Substitutions in an antibody Fv against 4-carboxymuconolactone decarboxylase

The starting design is an antibody Fv, modelled with loops from its heavy chain (HC) and light chain (LC) resting on helices and loops of 4-carboxymuconolactone decarboxylase from Pseudomonadota. Nothing here is measured: all structures and effects on binding are a model's predictions.

Target, possibly one domain of the enzyme: MVNNPGHQAFGDFAPAAADFTDRVLFGEVWERPQLNSRDRSLITITNLVSQYRINELGFHIKKGIENGLSKEEIIEVITHLAFYAGWPAAMSALNIAKNVFKDLDI

Starting design: VH: QVQLRESGPGLVKPSQTLSLTCTVSGDSISKRSSLWNWIRQRPGRGLEWIGYIFGRDTINYNPSLRSRIAISLETAKNQLSLRLSSVSAADTAIYYCARQDQLKGKKYHGLAFAFWGQGTLVTVSS VL: DIQMTQSPSSLSASVGDRVTITCRASHNNYNELNWYQQKPGKAPKLLIYAASNLQSGVPSRFSGSGSRTDFTLTISSLQPEDFAAYYCQQKGSIQITFGQGTRLEIK

Backbone model:
Amino acid sequence: MVNNPGHQAFGDFAPAAADFTDRVLFGEVWERPQLNSRDRSLITITNLVSQYRINELGFHIKKGIENGLSKEEIIEVITHLAFYAGWPAAMSALNIAKNVFKDLDI
Amino acid sequence: QVQLRESGPGLVKPSQTLSLTCTVSGDSISKRSSLWNWIRQRPGRGLEWIGYIFGRDTINYNPSLRSRIAISLETAKNQLSLRLSSVSAADTAIYYCARQDQLKGKKYHGLAFAFWGQGTLVTVSS
Amino acid sequence: DIQMTQSPSSLSASVGDRVTITCRASHNNYNELNWYQQKPGKAPKLLIYAASNLQSGVPSRFSGSGSRTDFTLTISSLQPEDFAAYYCQQKGSIQITFGQGTRLEIK
């Protein structure tokens, strides 16, 4: 399947939201030249950890690997955030990351 | 030692579907930290990225070719596949498979094509 | 989308010369630019990754520098085996882009 995560998740149910996700968020915002895709993944993961958005975190950890963040860098980001976002948020994020890495066999 | 080798028909007629296989030896294609790519080179031209697959199900295509491309993995055979539909003379090229890896650097980490197949020429002609 | 322009598009040089090839990107990708060498009839070979890291097995006469949008590949003393095409490359979130290439020929 091509890069259509919004349509894969909600295409029939919420077609406008799916279109905005794929066309605007990933097709436009993520392609803007001011920040590279690696840094955009880093910022997004950081925000999801800090906001305790567990449901979206797994997708973006996987996307971070795709965009050149290493397993070790992602663990370090979450470890660092324990001291700024709080330990329960960091522990939940480590559990999500552990599952993503297991699914990727890394 | 990881090796990649492309195979498929050398000649394809216009409007048909080009089908290529990349066979990987010396490692598992199910290594999900790598991005498995197809790249082509038209005669006398530069390199053109076609698309990649990551983690069995994350697929990105060159927007200019997106409607005609299908990339997949066959993990049982340790193979990467490319299908390009509705071909024309403009699709005559050497086709490469290549693996992108995360590489540790002295100062900066990198993501680069460390492994390439030998390439296979596909000619689109009547 | 990332657009990349290499200069020059072709170059003639003698063995022993110092050669410089440049790549300018439309996208500020910090240091995430790679260089590849392609000899006639052969697959591309990674030379430099992340702007300045020398790939294992690549001779030390090759070096890379630059950041953001302007990058340079340098061959400090050209050897006969260095006559080839050279490509820069970057990746965005989705798209992977190569420069148009620089052909290095013997004078």

Numbering is sequential along each chain, and residues without an HC or LC label are the target's. HC Tyr52 and Phe54 lie against the helix bearing Lys62, Ile65 and Glu66, while HC Asp57 forms a salt bridge with Lys62. HC Arg32 reaches Leu104, HC Ile59 meets the N-terminus, and the LC covers the stretch from Trp30 to Asp39. Each mutant is made from, and compared with, the best design so far, called the incumbent.

1. What happens when HC Y52H is combined with HC D57G? The pair is predicted to be severely damaging. HC Tyr52 packs against Glu66 and hydrogen-bonds to it, and HC Asp57 pairs with Lys62. The mutant cannot be placed reliably, so its contacts are unknown. Histidine's shorter reach and the lost charge could each weaken the hold on this helix.

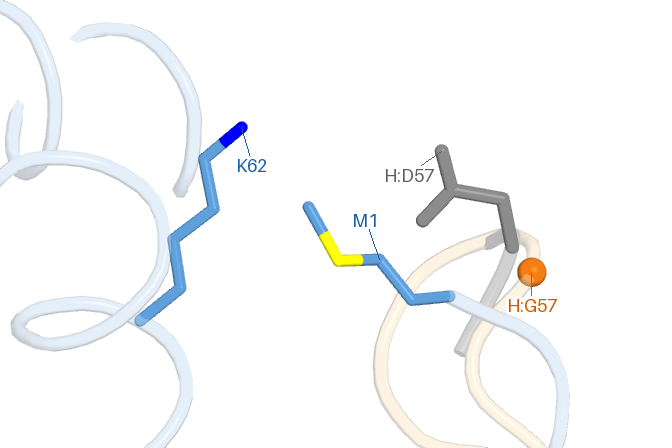
HC D57G is shown with target Met1 and Lys62, with old side chains gray, new ones orange and target residues blue. The close-ups each come from a single predicted structure, whose polar contacts are dashed; only those that persist from model to model count as bonds in the text.

2. How does the Fv fare with HC D57E and HC I59Y? These substitutions are predicted to be tolerated, and the incumbent stays. HC Glu57 keeps the charge but loses the salt bridge to Lys62. HC Tyr59 lies against Val2 instead of Met1 and retains a backbone hydrogen bond to Asn3. The bridge may be dispensable, or offset by a new one between LC Glu32 and Arg38.

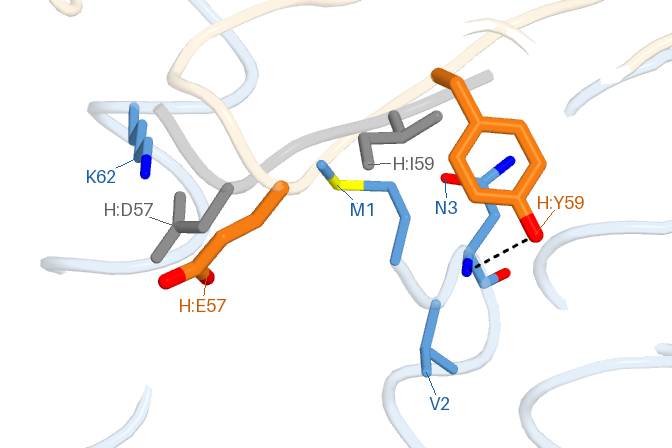
HC I59Y and D57E appear with target Met1, Val2, Asn3 and Lys62.

3. What follows from HC Y52V with HC Y61I? A much weaker binder is expected. No dependable pose emerges. Valine has neither the ring nor the hydroxyl that HC Tyr52 offers Glu66, whereas HC Tyr61 only grazes Val2. That makes HC position 52 the likelier cause, though the pair cannot be separated.

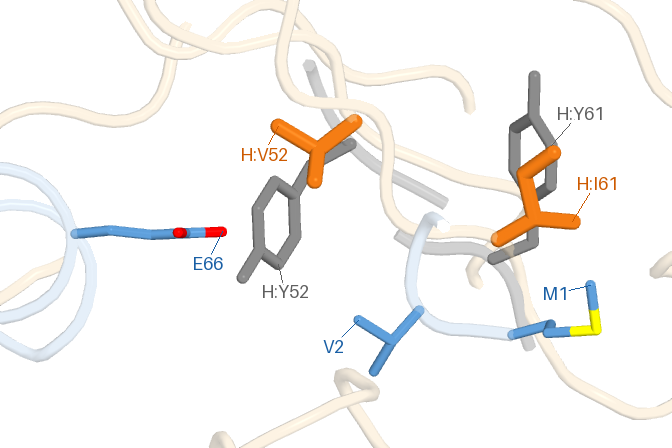
HC Y61I and Y52V are drawn with target Met1, Val2 and Glu66.

4. What does LC Y30H do alone? It is predicted to be tolerated, without displacing the incumbent. Tyrosine rests against Asn36 and Asp39 and hydrogen-bonds to the latter. The smaller histidine keeps only the Asn36 contact, while HC His109 gains one with Glu73. The bond to Asp39 appears to matter little.

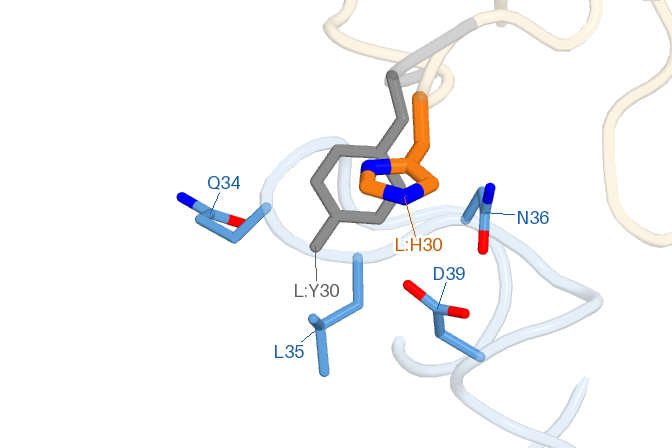
LC Y30H is shown beside target Gln34, Leu35, Asn36 and Asp39.

5. And HC F54Q together with LC Y30N? The prediction is that they are very damaging, and the mutant finds no reliable position. HC Phe54 lies across Lys62, Ile65, Glu66 and Leu104, a patch of hydrophobic side chains and aliphatic stems that polar glutamine would probably cover poorly. Losing the LC ring beside Asn36 may also contribute.

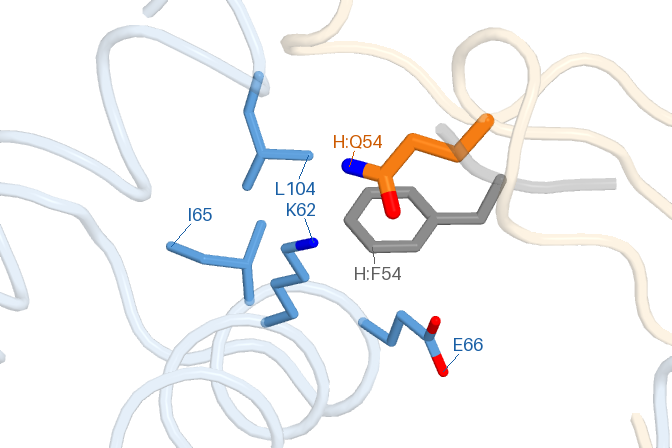
HC F54Q appears with target Lys62, Ile65, Glu66 and Leu104.

6. What comes of HC Y108G plus LC G92T? This mutant is expected to be a stronger binder and becomes the incumbent. LC Gly92 only brushes Ser37, but threonine brings a hydroxyl and hydrogen-bonds to Glu31. HC position 108 has no lasting contact either way, although nearby HC Gln102 and His109 gain bonds to the Gly68 backbone, with HC Gln102 releasing Ile65. Either substitution could be responsible.

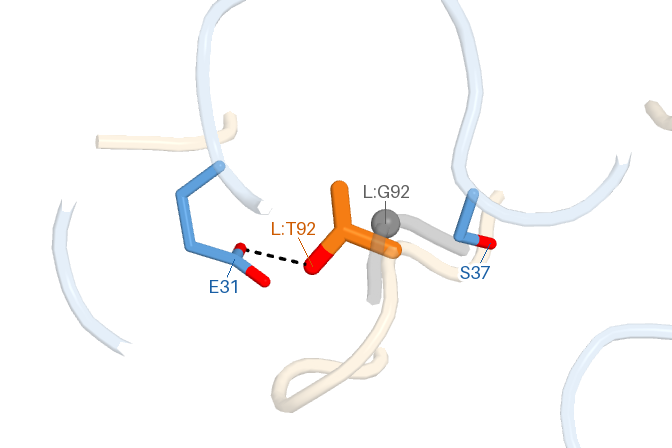
LC G92T is drawn with target Glu31 and Ser37.

7. Does LC S93N make a difference? Hardly any: it is predicted to be tolerated and is not carried forward. Like serine, asparagine sits against Trp30, hydrogen-bonds to Lys63 and uses its backbone to bind Glu31. It adds a bond to Asn67, while HC Asn60 loses one to Glu66. Either small polar residue seems to suit this site.

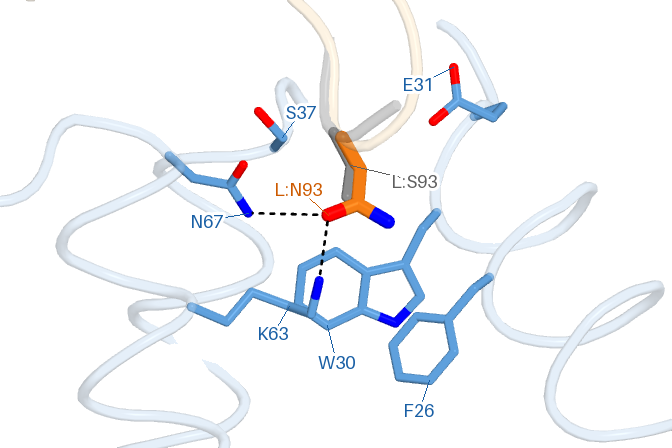
LC S93N is shown among target Phe26, Trp30, Glu31, Ser37, Lys63 and Asn67.

8. What is the effect of HC R56N? This substitution is predicted to be neutral, so the incumbent stands. Neither arginine nor asparagine holds a persistent target contact, which probably explains why the charge can go. The hydrogen bond from HC Thr58 to Lys62 also disappears, at no evident cost.

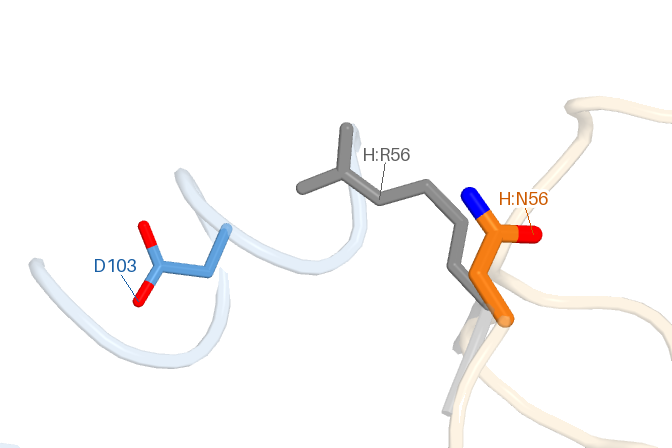
HC R56N appears with target Asp103.

9. How does HC R32G turn out? It is predicted to be advantageous, and the mutant takes over as incumbent. By now the arginine only skims Leu104 and Asp105, whereas glycine forms a backbone-to-backbone hydrogen bond with Leu104. HC Leu35 also gains contact with Glu66, and HC Gln102 regains its bond to Ile65. Removing a long side chain plausibly lets the loop settle closer.

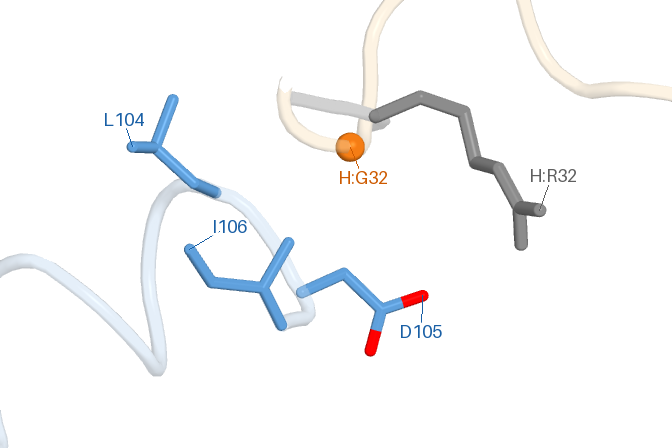
HC R32G is drawn with target Leu104, Asp105 and Ile106.

10. What about HC Y52V paired with LC S93F? Expect a far weaker binder. No trustworthy pose is found. Valine cannot reproduce the tyrosine's hydrogen bond to Glu66, nor phenylalanine the serine's bond to Lys63. Every mutant replacing HC Tyr52 has lost its pose, which implicates that residue, although each carries a second substitution.

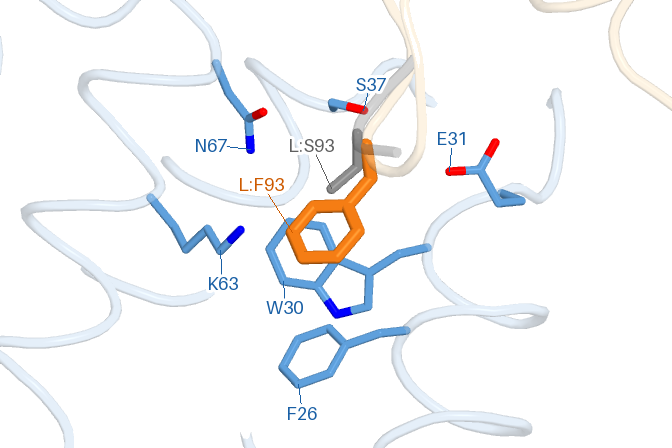
LC S93F is shown with target Phe26, Trp30, Glu31, Ser37, Lys63 and Asn67.

11. Where do HC L35I and HC L111G leave the design? Together they are predicted to be damaging. HC Ile35 scarcely reaches Glu66, against which the leucine rests, and HC Gly111 gives up the packing against Asn67 and Gly68. HC Gln102 loses its bond to Leu69, and HC Lys104 comes near the like-charged Arg38. Thinner coverage of the helix end is a reasonable explanation.

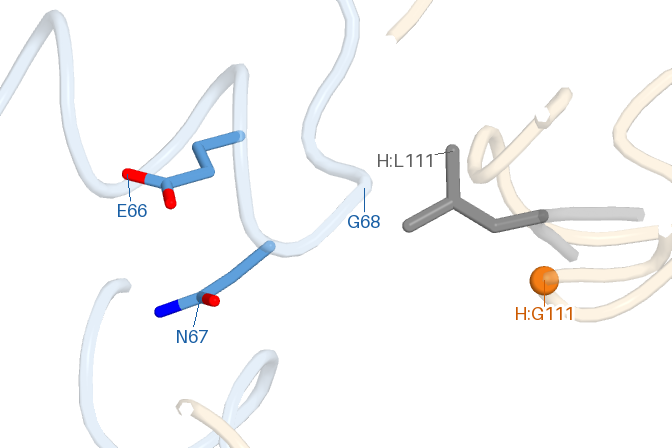
HC L111G appears with target Glu66, Asn67 and Gly68.

12. What results from LC T92H and LC S93L? The combination is predicted to be highly damaging. LC His92 touches Asn36 instead of bonding to Glu31. LC Leu93 spreads over Trp30, Glu31 and Ser37, loses the bond to Lys63, and moves its backbone bond from Glu31 to Ser37. LC Ile94 also lets go of Glu31, suggesting that the added bulk displaces the loop.

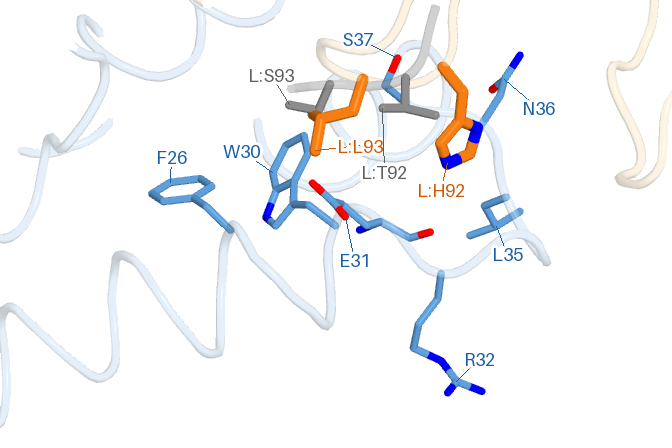
LC S93L and T92H are drawn with target Phe26, Trp30, Glu31, Arg32, Leu35, Asn36 and Ser37.

13. How does HC I29V perform alongside LC Y30H? A stronger binder is expected, and it becomes the incumbent. LC Tyr30 now touches only Asn36, while histidine also meets Leu35 and hydrogen-bonds to the Pro33 backbone. HC position 29 has no stable contact before or after. Since LC Y30H alone was neutral earlier, the gain may depend on HC Val29 or on the substitutions adopted since.

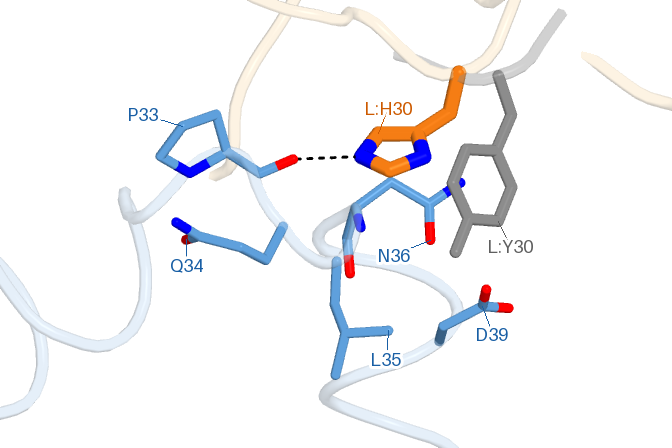
LC Y30H is shown with target Pro33, Gln34, Leu35, Asn36 and Asp39.

14. What do HC G55E and HC I59S bring? They are predicted to be strongly damaging. HC Glu55 exchanges glycine's backbone bond to Lys62 for a salt bridge and packs against Lys62 and Leu104. HC Ser59 bonds to the Met1 and Asn3 backbones but gives up isoleucine's packing on Met1 and Val2, and HC Leu35 leaves Glu66. The new polar contacts may not repay the lost packing.

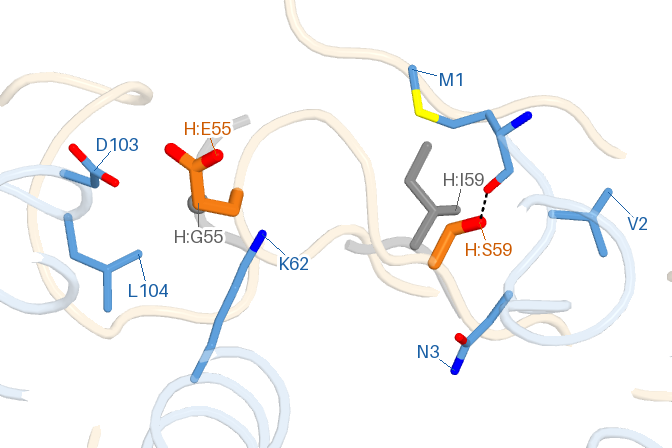
HC I59S and G55E appear with target Met1, Val2, Asn3, Lys62, Asp103 and Leu104.

15. What happens with HC G32S and LC S93I? This mutant is expected to be a much weaker binder. HC Ser32 preserves the backbone bond to Leu104, but neighbouring HC Lys31 loses its salt bridge to Asp105, and HC Gln102 shifts away from Ile65. LC Ile93 keeps the backbone bond to Glu31 and adds contacts with Phe26, Trp30 and Ser37. These contacts do not readily explain so large a drop.

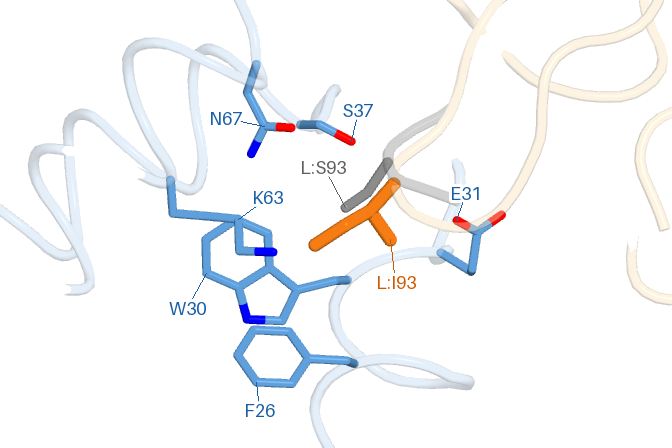
LC S93I is drawn among target Phe26, Trp30, Glu31, Ser37, Lys63 and Asn67.

16. How do HC G32L and HC F54Y compare with the incumbent? Their predicted effect is severely damaging. HC Leu32 touches Leu104 without glycine's backbone bond, HC Lys31 leaves Asp105, and HC Leu35 leaves Glu66. HC Tyr54 keeps phenylalanine's packing and adds a bond to the Lys62 backbone. Crowding at HC position 32 would fit the arginine and serine results, but the added hydroxyl may share the blame.

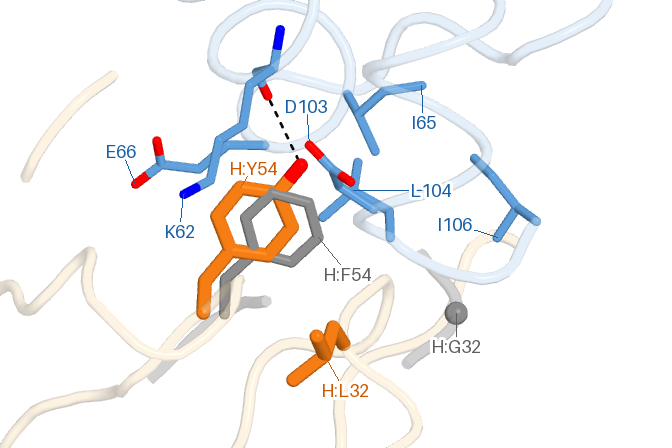
HC F54Y and G32L are shown with target Lys62, Ile65, Glu66, Asp103, Leu104 and Ile106.

17. What comes of HC S33V with HC G55N? Both together are predicted to be tolerated, and the incumbent remains. HC Val33 packs against Ile65 and Ile106, which serine only brushes. HC Asn55 rests on Lys62 and Leu104 but lacks glycine's backbone bond to Lys62. Gains and losses may cancel, and HC position 55 can evidently hold a side chain.

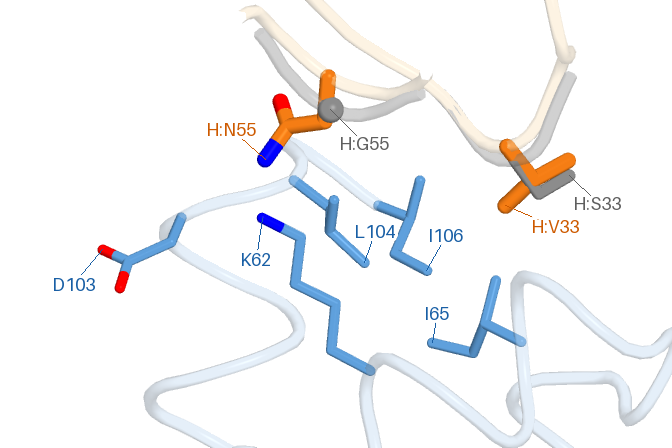
HC G55N and S33V appear with target Lys62, Ile65, Asp103, Leu104 and Ile106.

The best design overall is mutant 13, carrying HC I29V, R32G and Y108G with LC Y30H and G92T. It is expected to be a much stronger binder than the starting design, though its modelled interface is only moderately certain.

Final design: VH: QVQLRESGPGLVKPSQTLSLTCTVSGDSVSKGSSLWNWIRQRPGRGLEWIGYIFGRDTINYNPSLRSRIAISLETAKNQLSLRLSSVSAADTAIYYCARQDQLKGKKGHGLAFAFWGQGTLVTVSS VL: DIQMTQSPSSLSASVGDRVTITCRASHNNHNELNWYQQKPGKAPKLLIYAASNLQSGVPSRFSGSGSRTDFTLTISSLQPEDFAAYYCQQKTSIQITFGQGTRLEIK

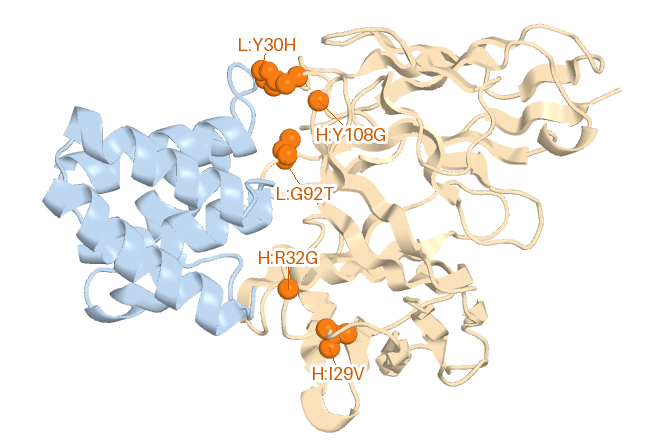
The whole final complex is shown with the target pale blue, the binder pale orange and side chains that differ from the start as orange spheres.

The predictions favor a binder that covers the helix from Lys62 to Glu66 with aromatic rings: tyrosine at HC 52 to hydrogen-bond with Glu66, and phenylalanine at HC 54 to span Ile65 and Leu104. Around these, they favor leucines at HC 35 and 111, HC Gln102 bonding to the backbone at the helix end, and a large side chain such as isoleucine or tyrosine at HC 59 against the N-terminus. Glycine at HC 32 gives a backbone bond to Leu104, next to the salt bridge from HC Lys31 to Asp105.

On the LC, the predictions favor small polar residues around Glu31, with threonine at 92 and serine or asparagine at 93. Histidine at LC 30 suits the loop from Pro33 to Asn36 in the final design. The changes to avoid are replacing HC Tyr52 or Phe54, adding a side chain at HC 32, stripping hydrophobic packing, and placing bulky hydrophobic residues at LC 93. Most of these cautions come from paired substitutions, so the part played by each position remains an inference.